The starting design is an antibody Fv modelled against the strands and loops of ferrous iron transport protein A from Oscillospiraceae.

Starting design: VH: EVQLQQSGTVLARPGTSVKMSCKASGYTNTNYAAHWVKQRPGQGLEWIGSIFLSLGNTNYKQKFKGKAKLTAVTSASTAYMEVNSLTNEDSAVYYCTRDYNFIPFAYWGQGTLVTVSA VL: DIQMTQTTSSLSASLGDRVTIGCRASQDSSFGVNWYQQKPDGAVRLLIYYSDELASGVPSRFSGSGSGTHFSLTISNLEQEDIGTYFCHQSGLGTETFGSGTKLEIK

Target: MSLISLNTLAVGEKAYVSKLGFGAKDRRRMQDIGLIDGTRVECLGKAISGDPAAYLIRGAVIALRSEDAAKIAVSKI

In silico complex, binder last:
């Protein structure tokens, strides 16, 4: 199984972004924060209450809500 | 522009294997997924599986697990599919298609005709 | 498994007509629905991605709409070159699913 939702990536796991399941406006927003072709992401941590989670994306730490992360398909490394 | 060039027509005997290729040109990056799609005569399009070229990770439709094997040579931007244990049911046109900038199945090859006959 | 249903298997229309081809998904399409044209010679090209976005180089007489589980492709001002078979497609996490196709003929 090569694709999972980003929100299921465990702390310390890394993956490559494969699909963005957003409409044009939100997809542009995700690309603007660094989710572009060939982007590697790492899950750095998840809030104790569950949401949001922190991801390393092109050298920046970005918090994403689980509902947004669920729309990002990744291929775990 | 992006172009996908597939290998030529194959005439094969039952029980043998075939390996076909799909070479992309015009890509600046080889991280995009490549996909293979089967079409039997008079039938629709059926996804076989996908490969992420830079990692080699694969994903198959269940019925094709063990039947098709996807590989890639990332430096040559070339995806391959091997179909084993050929039967008449494997006679089809096989398309390769590739994502581009997160657009799914953005570019299509011309198809490879495989004919399996005794 | 996700199923994509194209109830109409073939459609006959006249030049200049407006035609609409429907597609239903068995589950919500989180990655949208895409539309492809297969010409009679077998060549396949992308027309619409993410339900309503027009692919580069595709004439504006093609449009897509829909959300959730119901989607459509509309061809306005039908031209001879539009002859072919039209497939919807849902992208997913573990599978890629095509509809059975709708063959468009010009009478």
């Amino acid at each position: 199984m090569s694709l999972i939702s980003l929100n299921t990536l465990a702390v310390g796991e890394k993956a490559y972004v494969s699909k963005l399941g957003f409409g044009a406006k939100d997809r542009r927003r995700m690309q603007d924060i660094g989710l572009i072709d060939g982007t590697r992401v790492e899950c750095l941590g998840k809030a104790i209450s569950g949401d949001p989670a922190a991801y390393l994306i092109r050298g920046a730490v970005i918090a994403l809500r689980s509902e947004d992360a669920a729309k990002i398909a990744v291929s775990k490394i | 522009e992006v172009q996908l060039q597939q290998s030529g027509t194959v005439l094969a005997r039952p029980g043998t294997s075939v390996k076909m290729s799909c070479k992309a040109s015009g890509y600046t990056n080889t991280n995009y997924a490549a996909h293979w799609v089967k079409q039997r005569p008079g039938q629709g399009l059926e996804w076989i599986g996908s490969i992420f070229l830079s990692l080699g990770n694969t994903n198959y439709k269940q019925k094709f697990k063990g039947k098709a094997k996807l590989t890639a040579v990332t430096s040559a931007s070339t995806a391959y599919m091997e179909v084993n244990s050929l039967t008449n049911e494997d006679s089809a046109v096989y398309y390769c298609t590739r994502d581009y900038n997160f657009i799914p199945f953005a570019y299509w090859g011309q198809g490879t005709l495989v004919t399996v006959s005794a | 498994d996700i199923q994509m249903t194209q109830t109409t298997s073939s459609l006959s229309a006249s030049l200049g007509d407006r035609v609409t081809i429907g597609c239903r998904a068995s589950q919500d399409s989180s990655f949208g629905v895409n539309w492809y044209q297969q010409k009679p010679d077998g060549a396949v090209r992308l027309l619409i991605y993410y339900s309503d976005e027009l692919a580069s180089g595709v004439p504006s007489r093609f449009s897509g709409s829909g959300s959730g589980t119901h989607f459509s492709l509309t061809i306005s001002n039908l031209e001879q070159e539009d002859i072919g078979t039209y497939f919807c497609h849902q992208s997913g996490l573990g599978t890629e699913t095509f509809g059975s196709g709708t063959k468009l003929e010009i009478k």

Residues are numbered sequentially along each chain, not by an antibody scheme. Heavy-chain Phe102 in CDR-H3 rests on target Val17, Ser18, Leu20 and the Leu35–Asp37 loop, while CDR-H2 covers target Tyr16. Light-chain Phe31, Gly92 and Glu96 surround target Lys19. All structures and outcomes here come from computing and comparing predicted interfaces, not from measurement.

## Mutant 1

Heavy-chain p.Thr58His and p.Phe102Tyr accompany light-chain p.Gly92Glu. The threonine grazes target Ser2, the phenylalanine occupies the Leu20 patch, and the glycine backbone hydrogen-bonds to Lys19.

Predicted binding is about the same, so the starting design remains the incumbent, or best so far. Tyrosine adds hydrogen bonds to the target's Ile36 and Asp37 backbone, and glutamate keeps the Lys19 bond. A lost salt bridge to target Arg27 may offset any benefit.

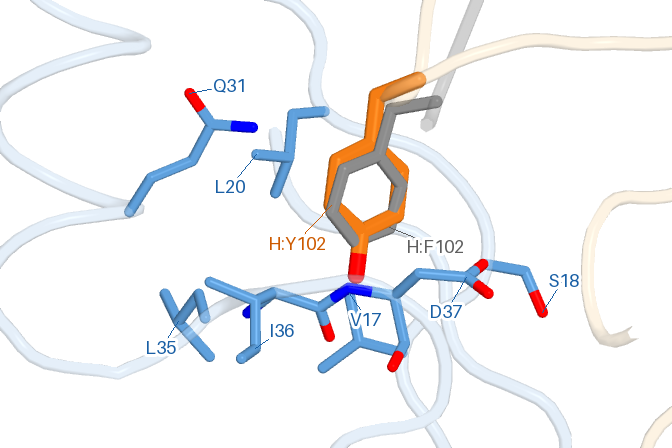
Heavy-chain p.Phe102Tyr, old side chain gray and new orange, with target residues including Leu20, Ile36 and Asp37 in blue. Only one of the repeated predictions is pictured each time, with dashes for its possible hydrogen bonds; some don't hold up in repeat predictions, and the text doesn't count them.

## Mutant 2

Heavy-chain p.Phe52His changes a ring lying against target Tyr16. Light-chain p.Tyr50Leu replaces a contact with target Arg27 and the Leu20 backbone, and light-chain p.Gly92Leu alters a Lys19 partner.

The mutant underperforms in silico, and its placement is too uncertain to read contacts. Giving up aromatic surface and a tyrosine hydroxyl may contribute, but no edit is isolated.

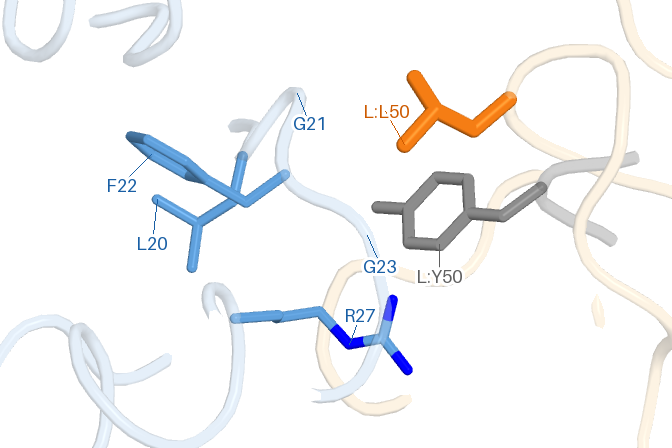
Light-chain p.Tyr50Leu beside target Leu20–Gly23 and Arg27.

## Mutant 3

Heavy-chain p.Asn31Phe replaces a CDR-H1 residue resting on target Gly38.

Predicted binding is stronger, making this the incumbent. The ring only brushes target Asp37, so the benefit may be indirect. Heavy-chain Phe52 now reaches target Leu3, light-chain Tyr50 shifts from target Arg27 to Gly21, and Arg27 trades its salt bridge for a hydrogen bond with light-chain Tyr49.

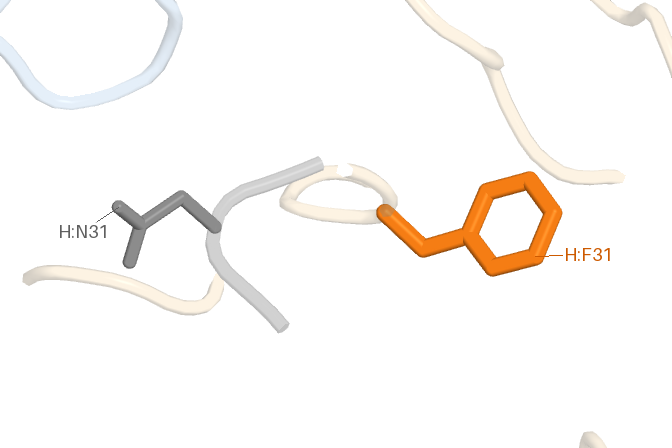
Heavy-chain p.Asn31Phe, with the old binder laid onto the new pose and no target residue close enough to draw.

## Mutant 4

Heavy-chain p.Asn101Glu changes a hydrogen-bond partner of target Gln31. Light-chain p.Gly92Leu and p.Leu93Asn change, respectively, the residues meeting target Lys19 and covering Leu3, Ile4 and Ala73.

A large predicted loss follows, with no reliable pose. Polar asparagine would plausibly suit that hydrophobic patch poorly, though the other edits could also be responsible.

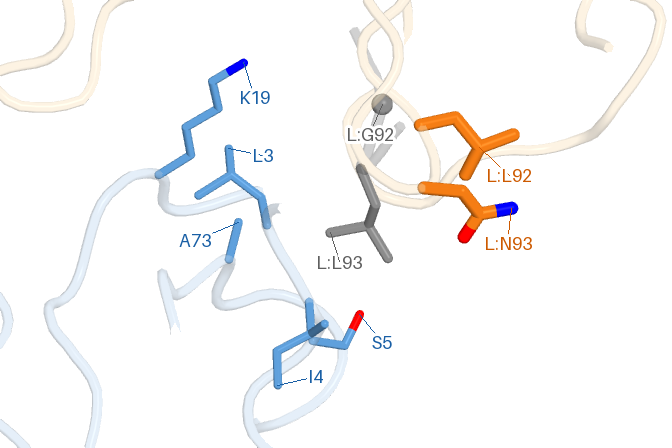
Light-chain p.Leu93Asn and p.Gly92Leu near target Leu3, Ile4, Lys19 and Ala73.

## Mutant 5

The heavy chain receives p.Asn29Ser, p.Ala33Glu and p.Phe102Leu. The first two positions lack steady contacts, while the phenylalanine touches target Val17–Leu20, Gln31, Ile36 and Asp37.

The calculation favors the trio, and all three edits carry forward. Serine hydrogen-bonds to target Asp37, and glutamate lies against Leu3. The new leucine keeps much of the packing, while its backbone bonds to target Arg27 and the Leu20 backbone. A smaller hydrophobe may let CDR-H3 settle closer, although the credit cannot be divided.

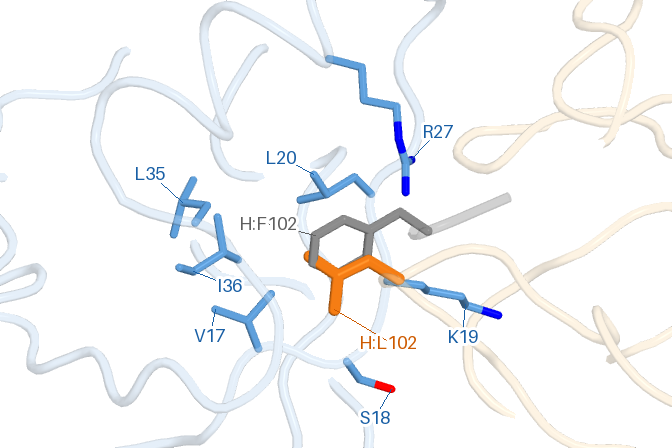
Heavy-chain p.Phe102Leu among target Val17–Leu20, Arg27 and Ile36.

## Mutant 6

Heavy-chain p.Ile103Gln alters a CDR-H3 residue leaning on target Arg27.

Predicted binding is much weaker than the incumbent's. Glutamine finds no lasting contact, and heavy-chain Asn101 loses its backbone bond to Arg27. Arginine has a nonpolar stem, which isoleucine probably covers better than a polar amide can.

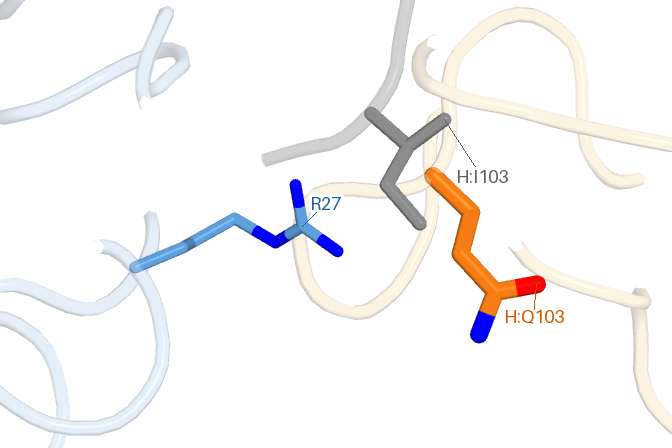
Heavy-chain p.Ile103Gln beside target Arg27.

## Mutant 7

Heavy-chain p.Pro104Phe joins light-chain p.Ser91Gly and p.Leu93Phe. The proline presses against target Lys19, the serine hydrogen-bonds to it, and the leucine covers target Leu3–Ser5 and Ala73.

This combination is strongly disfavored by the calculation and cannot be placed with confidence. Two added rings may crowd the interface, while glycine removes a hydroxyl that served Lys19.

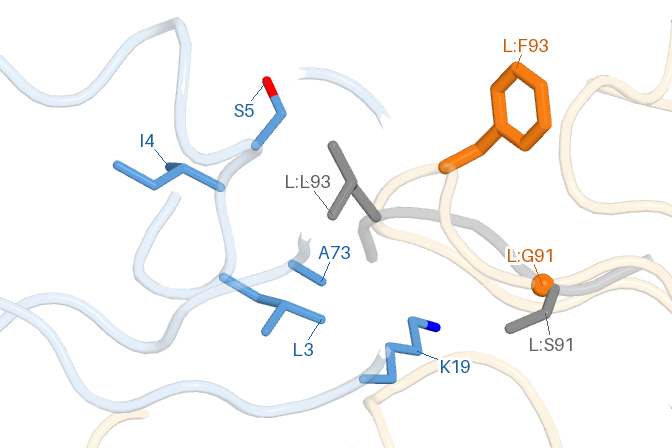
Light-chain p.Leu93Phe and p.Ser91Gly, laid onto the earlier pose, near target Leu3–Ser5, Lys19 and Ala73.

## Mutant 8

Heavy-chain p.Leu102Ser shrinks the side chain seated on target Val17–Leu20 and Ile36.

It underperforms the incumbent in silico by a wide margin. Serine hydrogen-bonds to target Ser18 and Asp37 but gives up Val17, Ile36 and the backbone pairing with Leu20. New polar bonds apparently cannot repay the lost hydrophobic fit.

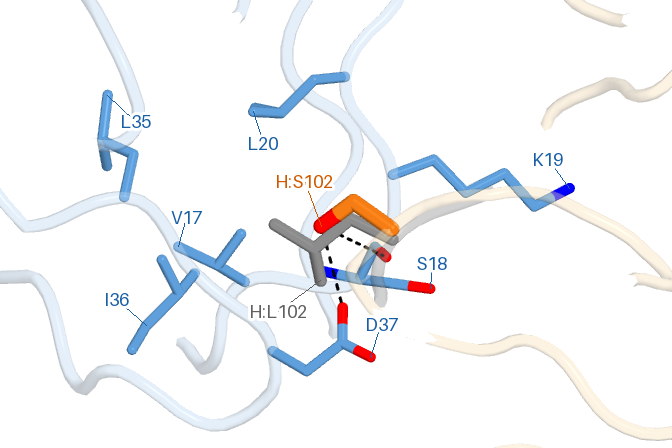
Heavy-chain p.Leu102Ser among target Val17–Leu20, Ile36 and Asp37.

## Mutant 9

Light-chain p.Phe31Ser removes a CDR-L1 ring spanning target Lys19, Gly21 and Lys71–Ala73.

The predicted loss is large, and no dependable pose emerges. Serine is probably too small and polar to bridge these two stretches of the target.

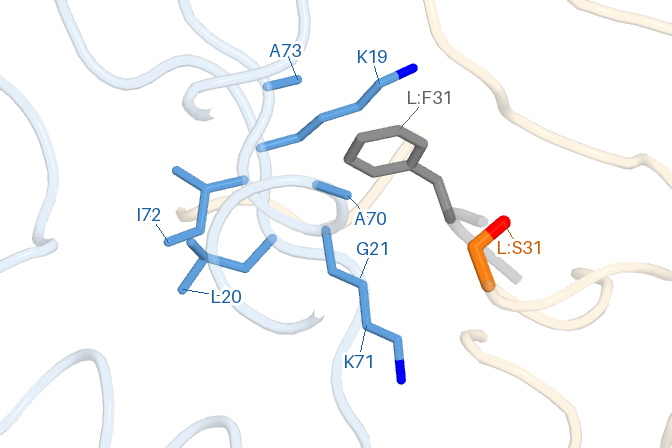
Light-chain p.Phe31Ser, laid onto the earlier pose, near target Lys19–Gly21 and Ala70–Ala73.

## Mutant 10

Heavy-chain p.Asp99Lys reverses the charge of a CDR-H3 residue that skims target Ser18.

Predicted binding weakens. Lysine bonds to the Ser18 backbone and forms a salt bridge with target Asp37, but heavy-chain Ser29 loses its own Asp37 bond, and contacts with target Leu3 and Ser75 drop away. The new pairing seems to displace more than it supplies.

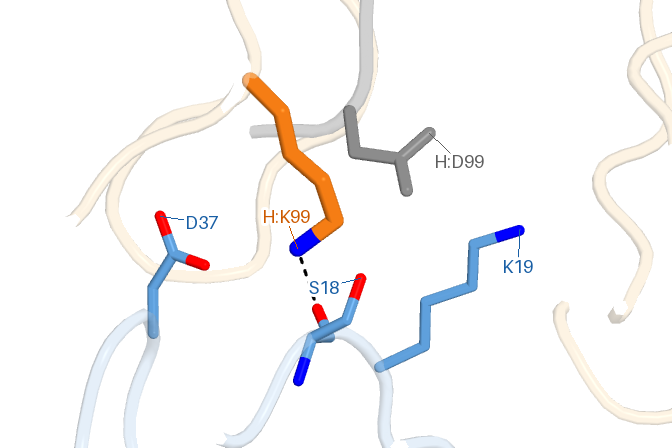
Heavy-chain p.Asp99Lys with target Ser18, Lys19 and Asp37.

## Mutant 11

Light-chain p.Gly94Val adds a side chain where CDR-L3 just reaches target Leu3.

The mutant outperforms the incumbent in silico and replaces it. Valine merely grazes target Ser2, so contacts do not explain the gain. It may stiffen the loop beside light-chain Leu93.

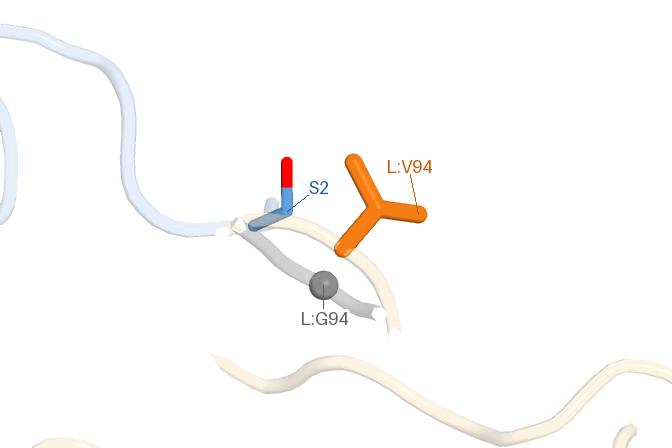
Light-chain p.Gly94Val near target Ser2.

## Mutant 12

Heavy-chain p.Ile103Val trims one carbon from the side chain against target Arg27.

The calculation disfavors it. Valine holds no steady contact, and heavy-chain Asn101 loses its bond to target Gln31. Together with the glutamine result, this suggests that the position needs reach as well as hydrophobicity.

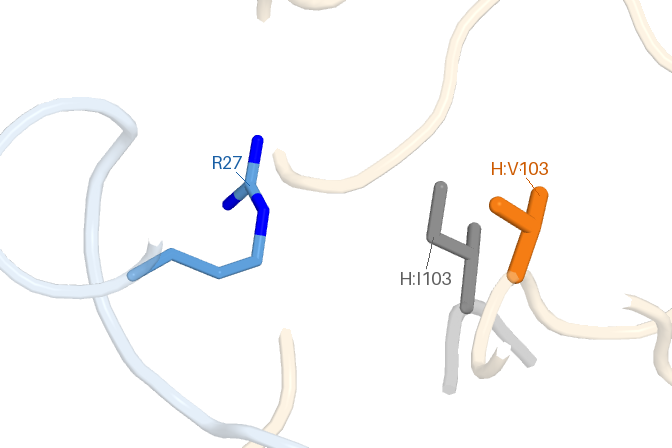
Heavy-chain p.Ile103Val beside target Arg27.

## Mutant 13

Light-chain p.Ser30Thr adds a methyl group to a CDR-L1 residue that brushes target Gly21.

Predicted binding is essentially unchanged, and the edit is not kept. Threonine meets target Lys71, a contact perhaps too peripheral to matter.

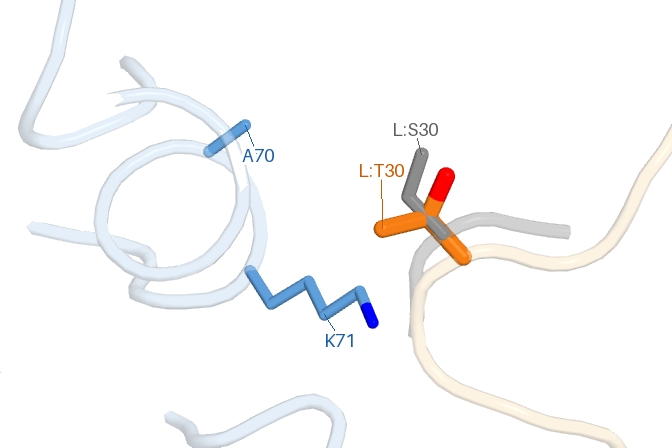
Light-chain p.Ser30Thr near target Ala70 and Lys71.

## Mutant 14

Heavy-chain p.Ser29Gln, p.Ser54Thr and p.Asn57Gln each enlarge a polar residue. The originals, respectively, bond to target Asp37, graze Tyr16, and bond to Ser75 and the Lys76 backbone.

The result is a predicted loss. Heavy-chain Gln57 keeps those bonds and adds packing with target Tyr16 and Ile77, while the threonine changes little. However, heavy-chain Gln29 loses the Asp37 bond and heavy-chain Phe31 leaves target Tyr16 and Gly38, so disturbing CDR-H1 may outweigh the additions.

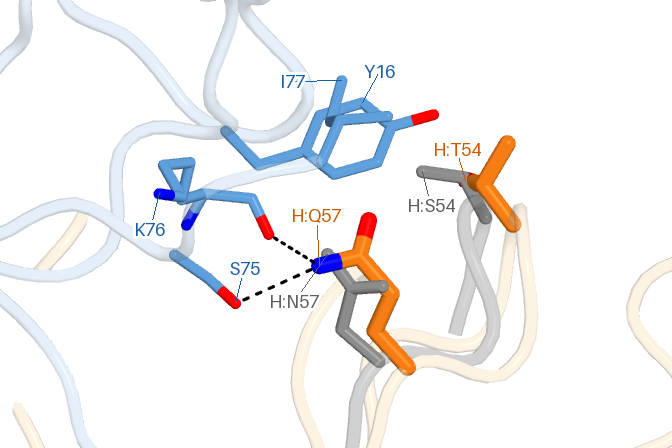
Heavy-chain p.Asn57Gln and p.Ser54Thr near target Tyr16 and Ser75–Ile77, with the old binder laid onto the new pose.

## Mutant 15

Heavy-chain p.Leu102Ile swaps in an isomer of the residue that covers target Val17–Leu20 and Ile36 and pairs with the Leu20 backbone.

Predicted binding is far weaker. Isoleucine picks up target Gln31 and Asp37 but loses Val17–Lys19 and the backbone pairing, and heavy-chain Asn101 loses its bonds to target Arg27 and Gln31. Branching next to the backbone probably changes how the loop seats.

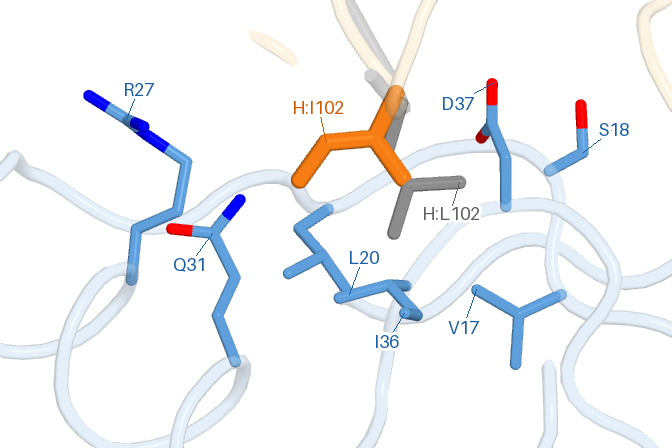
Heavy-chain p.Leu102Ile among target Val17, Leu20, Gln31, Ile36 and Asp37.

## The final design

The best design is mutant 11, which far outperforms the start in silico and has a confidently predicted interface. It carries heavy-chain p.Asn29Ser, p.Asn31Phe, p.Ala33Glu and p.Phe102Leu, plus light-chain p.Gly94Val.

Final design: VH: EVQLQQSGTVLARPGTSVKMSCKASGYTSTFYEAHWVKQRPGQGLEWIGSIFLSLGNTNYKQKFKGKAKLTAVTSASTAYMEVNSLTNEDSAVYYCTRDYNLIPFAYWGQGTLVTVSA VL: DIQMTQTTSSLSASLGDRVTIGCRASQDSSFGVNWYQQKPDGAVRLLIYYSDELASGVPSRFSGSGSGTHFSLTISNLEQEDIGTYFCHQSGLVTETFGSGTKLEIK

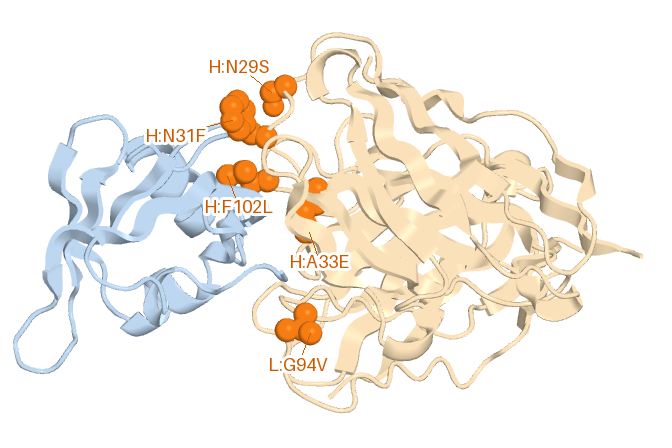
The final complex, with the target pale blue, the binder pale orange and side chains that differ from the start as orange spheres.

The predictions favor a closely fitted, hydrophobic CDR-H3 tip: leucine at heavy-chain 102 against target Val17–Leu20 and Ile36, and isoleucine at heavy-chain 103 reaching target Arg27. They also favor a ring at light-chain 31 and, on evidence from combined edits only, leucine at light-chain 93 over target Leu3, Ile4 and Ala73.

In the preferred model, target Lys19 is held by heavy-chain Pro104 and by light-chain Ser91, the Gly92 backbone and acidic Glu96. Heavy-chain Phe31, Phe52 and Leu55 cover target Tyr16, while polar heavy-chain Ser29, Asn57 and Asn101 supply hydrogen bonds. Valine is preferred to glycine at light-chain 94 despite scant contact.

The calculations argue against serine or isoleucine at heavy-chain 102, shorter or polar residues at heavy-chain 103, lysine at heavy-chain 99, and new polar bonds gained at the expense of existing packing.